# Single replacements in a minibinder against an Algoriphagus lipocalin-like protein

The target is a lipocalin-like domain-containing protein from Algoriphagus.

Target sequence: MKSIFYLMLFALSVSLFSCQDKEEPLSPLIGTWEVRDYVDSLDLWFVDSYKFKNDSVFDLTSLVRENEIGSTLGYRMTTTSWYNFEEGIFRYYYDDVLFYWGGESGPRYTDDLANLQPAIVDFFRVPKGPLTFAADFKSFDFQEECWQTNEGSDCIEFPVVTFIKVD

Starting binder sequence: GYIEYSLELLPKVIQMMRDKGADDLADEAQALLNELKEALRKGITDEELEEYNNRFREIIKRYHKASGVVIIPSSFSPSPPNPKILQ

The predicted pose of the binder on its target:
Amino acid sequence: MKSIFYLMLFALSVSLFSCQDKEEPLSPLIGTWEVRDYVDSLDLWFVDSYKFKNDSVFDLTSLVRENEIGSTLGYRMTTTSWYNFEEGIFRYYYDDVLFYWGGESGPRYTDDLANLQPAIVDFFRVPKGPLTFAADFKSFDFQEECWQTNEGSDCIEFPVVTFIKVD
Amino acid sequence: GYIEYSLELLPKVIQMMRDKGADDLADEAQALLNELKEALRKGITDEELEEYNNRFREIIKRYHKASGVVIIPSSFSPSPPNPKILQ
Repeated sequence: MKSIFYLMLFALSVSLFSCQDKEEPLSPLIGTWEVRDYVDSLDLWFVDSYKFKNDSVFDLTSLVRENEIGSTLGYRMTTTSWYNFEEGIFRYYYDDVLFYWGGESGPRYTDDLANLQPAIVDFFRVPKGPLTFAADFKSFDFQEECWQTNEGSDCIEFPVVTFIKVD
Repeated sequence: GYIEYSLELLPKVIQMMRDKGADDLADEAQALLNELKEALRKGITDEELEEYNNRFREIIKRYHKASGVVIIPSSFSPSPPNPKILQ
């Protein structure tokens, strides 16, 4: 008798969750997006490739190309990061950052991923800001909110960054 | 917020210090982390939390100077950072 009762309670619980017919679409963030930045002084394209794997994790590969689209010349950074996107506000925090630094006069990238070394992220705040999709969901804009530190509080406006879906 | 972020990342930074042989700095950071956790359980003011953050930042700056490890800004689209800018 107890086992049947527990099975019925469990079935009712499952039914109640199933009755939440809220639209649960796959996050429109899921997929691969690029931020492409032409660096005039180097005559190179710096491209940040974001792979949103699910509703909480993205992989970032910061790479370098000779042209806006085409072959990868090298790498600047990799990270697997956590994120949250709720009510139009995107929050993220880097985890497991590998970064290349060739020195002040050295190259800004490496062609060998093994040359990326562990780096420390300034984590005394969580970066956040509004994220707005274009109507066709083929791009989105993100603007990180201005933030301050105790040492030379500079509340400067971050630029709007446009992400382009590539898959 | 940043308390949860700091509590998740600080153990990883401490382990990085130990992996690089900076055990004295790692011990300092661990002791400070333990102190912060106790202060959070007792209730902490915003001013006290800010002071803890400053103390951690100073340990991280000393580790950078001792090891050359790169510190990068937490920004969504980092331009190639110059470590001198992050000091």

All structures and outcomes here are computational predictions, and no affinity has been measured.

1. The first variant changes S to W at position 74, in a binder loop. The starting design has no reliable placement on the target, so the serine's partners are unknown. The variant underperforms in silico. Its placement is also uncertain, leaving the result unexplained. The starting design remains the parent, meaning the best design so far and the basis of the next variant.

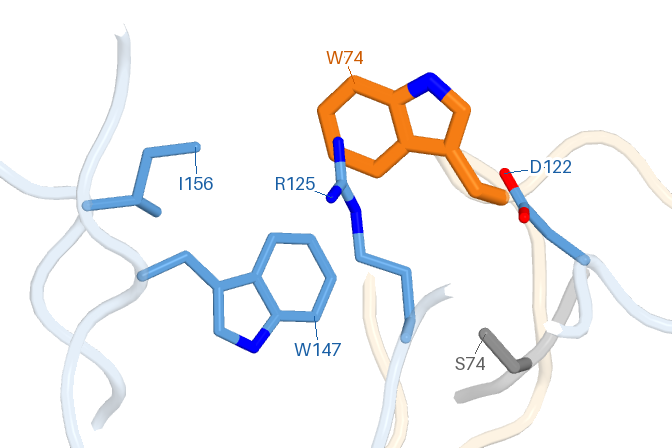
S to W at binder position 74, with the old binder overlaid on the new pose, the old side chain in gray, the new one in orange and target D122, R125, W147 and I156 in blue. Dashes in these pictures mark polar contacts in a single prediction; the text goes by what most predictions agree on, which may be fewer bonds.

2. The neighboring loop residue, whose contacts are likewise unknown, changes from S to D at position 75. The modelled interaction gets weaker, and the serine stays. Aspartate adds a negative charge, but without a dependable model of the complex there is no telling what that charge meets.

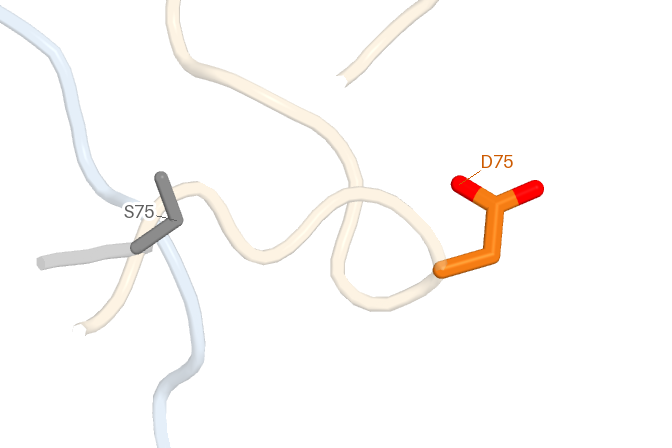
S to D at binder position 75, with the old binder overlaid on the new pose and no target residue near enough to draw.

3. In the binder's first helix, Y to I at position 5 replaces an aromatic residue with no established partners. This replacement is expected to hurt and is dropped. Isoleucine lacks both the ring and the hydroxyl of tyrosine, although the binding geometry is too uncertain to blame either loss.

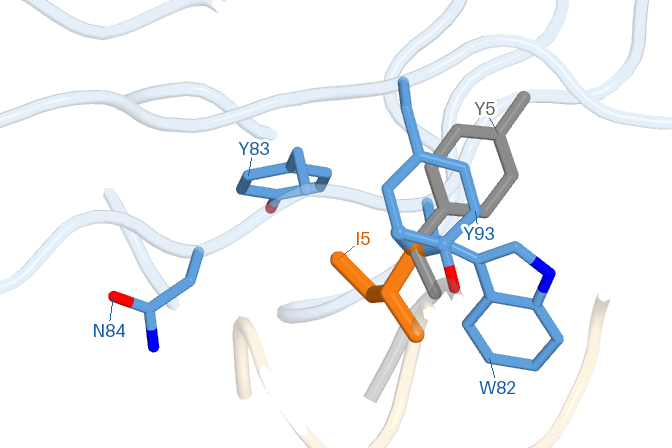
Y to I at binder position 5, with the old binder overlaid on the new pose, beside target W82, Y83, N84 and Y93.

4. S to I at position 75 puts a branched, nonpolar side chain in the loop, where the serine's surroundings are still undefined. The parent outperforms this variant in silico. No trustworthy contacts emerge. Since aspartate and isoleucine both fall short, the site may prefer a small, neutral polar residue, but that inference is tentative.

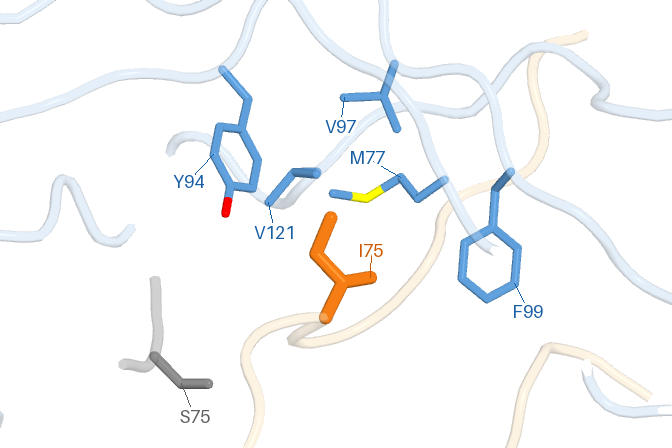
S to I at binder position 75, with the old binder overlaid on the new pose, among target M77, Y94, V97, F99 and V121.

5. The binder's third helix receives F to L at position 56, where no target partner can be assigned to the phenylalanine. The result is a weaker modelled interaction, so the parent is unchanged. Leucine is still hydrophobic but smaller, and the poorly defined complex cannot show whether the lost bulk is responsible.

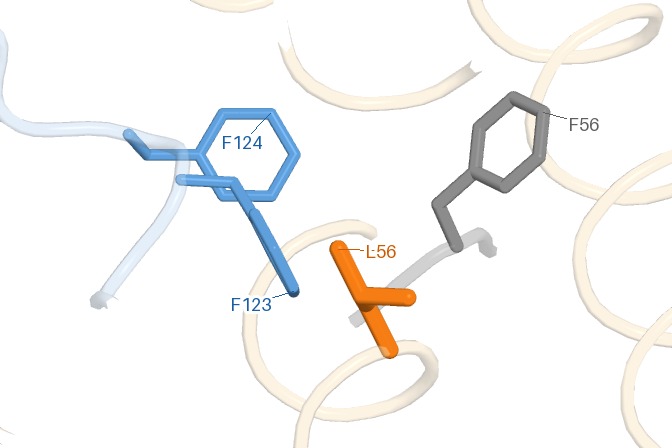
F to L at binder position 56, with target F123 and F124.

6. L to D at position 9 places a charge in the first helix, in exchange for a leucine whose target contacts are unresolved. The variant underperforms in silico and is set aside. Its docking is too doubtful to supply a reason, though aspartate generally suits helices poorly and would be costly in a nonpolar environment.

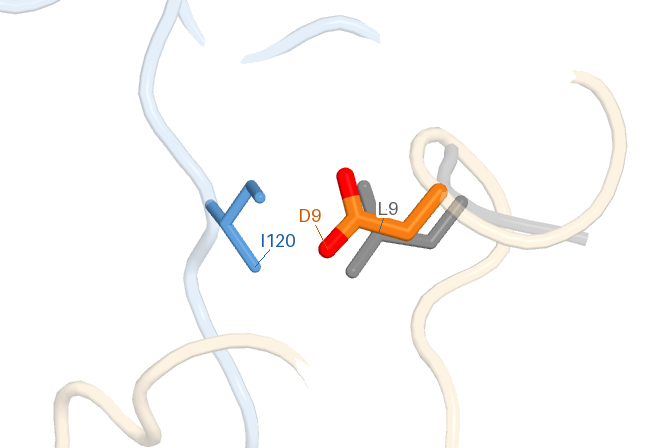
L to D at binder position 9, with the old binder overlaid on the new pose, near target I120.

7. Farther along the binder's C-terminal loop, P to D at position 80 removes a proline with no reliably modelled partners. The modelled interaction gets stronger, and this variant becomes the parent. The binder now has a credible placement, in which the backbone of its D80 forms a hydrogen bond with target R76. Because the bond uses the main chain, the benefit may come from releasing proline's constraint on the loop, and cannot simply be credited to the new charge.

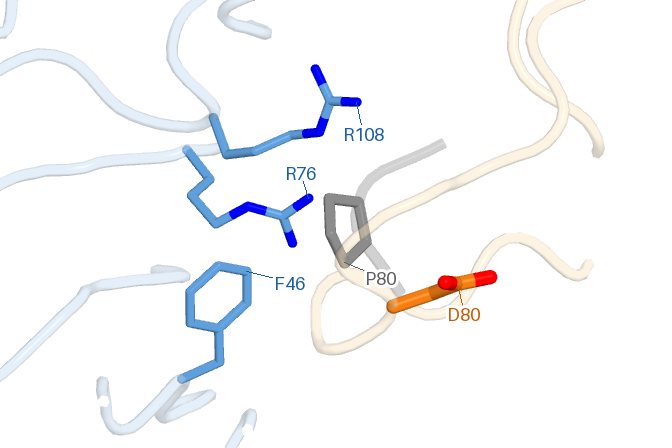
P to D at binder position 80, with target F46, R76 and R108.

8. L to M at position 9 alters a leucine that, in the new parent, rests against target F123. The replacement is expected to help and is carried forward. Methionine keeps the F123 contact, while binder V70 gains one with target A119 and binder K12 loses its salt bridge to target D96. Taken with the aspartate result, this suggests that the site needs a nonpolar side chain, and that flexible methionine may fit the aromatic ring more comfortably than leucine.

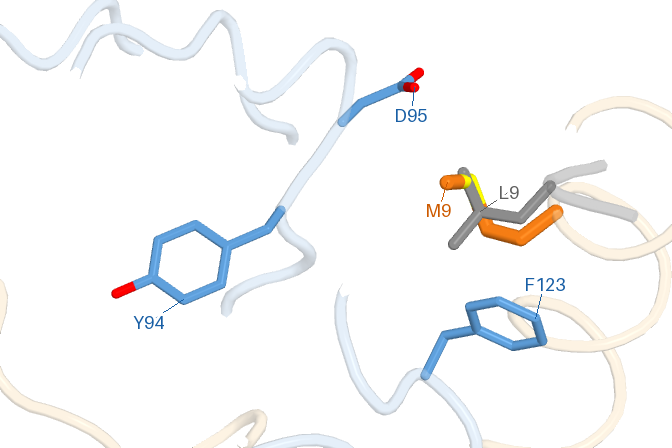
L to M at binder position 9, with target Y94, D95 and F123.

9. P to L at position 83 replaces a loop proline that lies against target W101. The modelled interaction is essentially unchanged, and the parent keeps its proline. Leucine touches target F99 instead. Binder Y2, M9 and S74 gain contacts with target R125, D95 and P127, respectively. Meanwhile, binder S75 loses its hydrogen bond to target E144 and its contact with target F158, and binder F76 leaves target M77. These gains and losses plausibly cancel.

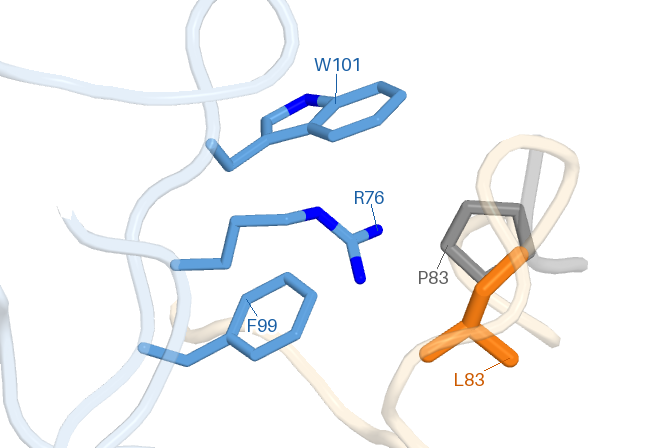
P to L at binder position 83, with target R76, F99 and W101.

10. In the first helix, E to Y at position 8 replaces a glutamate that makes no consistent contact with the target. The variant outperforms the parent in silico and takes its place. Tyrosine lies against target D95 and forms a hydrogen bond with it. Binder M9 also reaches D95, binder K12 regains its salt bridge to target D96, and binder S74 meets target P127. A likely explanation is that this acidic patch prefers a neutral hydrogen-bond donor to another negative charge nearby.

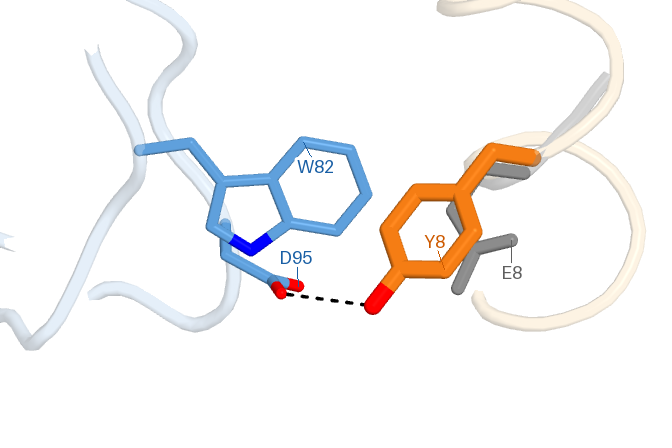
E to Y at binder position 8, with target W82 and D95.

11. I to L at position 72 changes a loop residue that touches target V121 and forms backbone-to-backbone hydrogen bonds with target I120 and D122. A stronger modelled interaction follows, and the leucine is kept. It preserves those contacts and also reaches target F99. Binder S74 shifts from target P127 to D122, binder F76 trades target F99 for Y94 and V121, and binder S6 no longer rests against target F123. Moving the side-chain branch away from the backbone probably improves the fit to this hydrophobic surface.

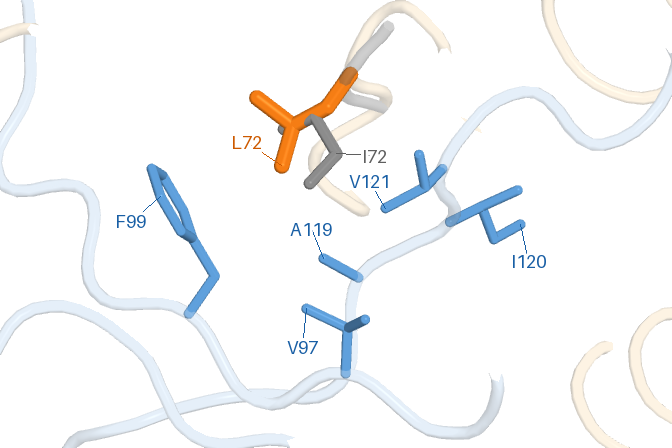
I to L at binder position 72, with target V97, F99, A119, I120 and V121.

12. F to I at position 56 revisits the third-helix phenylalanine, which now sits against target F124. This replacement is expected to hurt, and the parent stands. Isoleucine still touches F124, but binder S6 and L10 both lose contact with it, and S6 moves against target F123. With leucine also unfavorable earlier, the large aromatic ring may be needed to organize the binder surface around target F124.

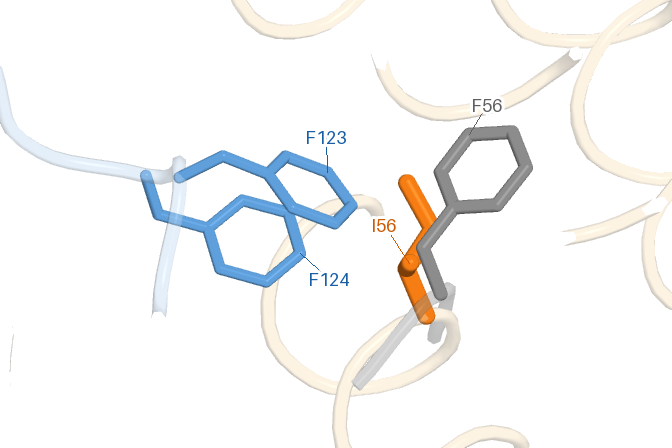
F to I at binder position 56, with target F123 and F124.

13. K to Y at position 20 replaces a first-helix lysine that has no lasting target partner. Variant and parent perform about equally in silico, so the lysine is retained. The tyrosine does not engage the target either, which suggests that the position lies outside the interface, where an aromatic ring has little to offer.

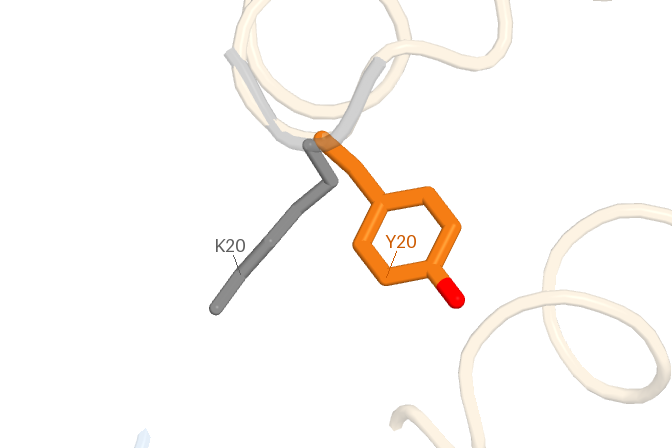
K to Y at binder position 20, with no target residue near enough to draw.

14. I to Y at position 71 enlarges a loop residue that only grazes target I120. The variant outperforms in silico and becomes the parent. Tyrosine lies across target I120 and D122 and forms a hydrogen bond with D122, while binder E50 gains a hydrogen bond to target N150. The gain probably reflects how a broad ring with a polar tip suits a site where nonpolar and acidic side chains adjoin.

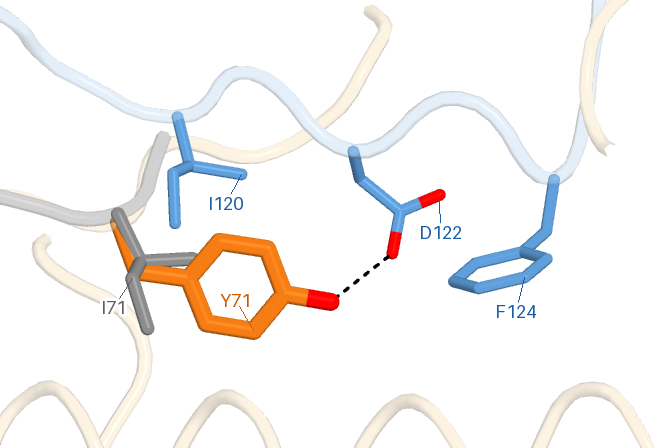
I to Y at binder position 71, with target I120, D122 and F124.

15. N to S at position 82 shortens a loop residue that forms a hydrogen bond with target R108. The replacement is expected to make little difference and is not adopted. Serine only brushes R108, binder E50 loses its hydrogen bond to target N150, and binder F76 returns from target Y94 and V121 to F99. The contacts do not explain why these losses carry no clear cost.

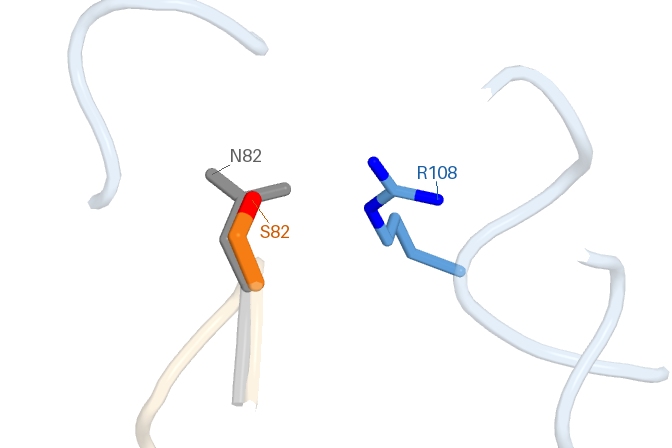
N to S at binder position 82, with target R108.

The best design overall is variant 14. It combines P to D at position 80, L to M at position 9, E to Y at position 8, I to L at position 72 and I to Y at position 71. It outperforms the starting design in silico by a wide margin, and its interface is predicted with confidence.

Final binder sequence: GYIEYSLYMLPKVIQMMRDKGADDLADEAQALLNELKEALRKGITDEELEEYNNRFREIIKRYHKASGVVYLPSSFSPSDPNPKILQ

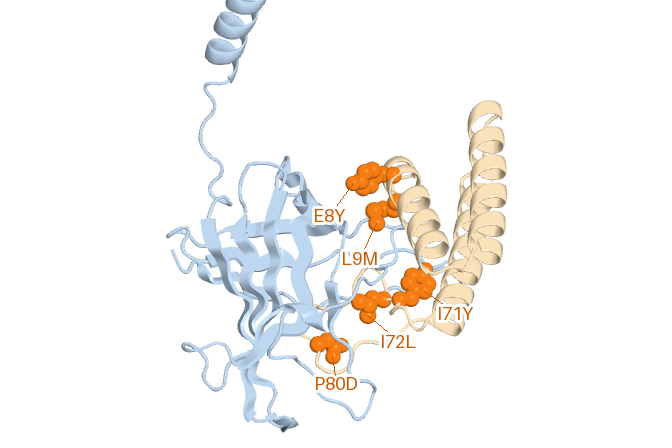
The whole final complex, with the target in pale blue, the binder in pale orange and the side chains that differ from the start as orange spheres.

For this target, the predictions favor a binder that surrounds target I120, F123 and F124 with nonpolar side chains. Binder M9, L10, V13, F56 and I60 supply much of that surface, with methionine preferred at position 9 and phenylalanine at position 56 among the residues tried. Binder Y5 extends the contact to target Y93, Y94 and V126. Beside it, the acidic target pair D95 and D96 is matched by a neutral donor, tyrosine, at binder position 8 and by the positive charge of binder K12.

In the binder's loop, the predictions favor backbone pairing of positions 70 and 72 with the target's I120 to D122 segment, supported by tyrosine at position 71 and leucine at position 72. A small polar residue appears to suit binder position 75, where serine bonds to target E144 beside W147 and F158. Aspartate is preferred to proline at binder position 80, whose backbone meets target R76.

The predictions argue against smaller aliphatic residues at binder position 56. They also disfavor aspartate at position 9, isoleucine at position 5, tryptophan at position 74, and aspartate or isoleucine at position 75, although these comparisons come from complexes of uncertain geometry. The replacements tried at binder positions 20, 82 and 83 offer no expected advantage.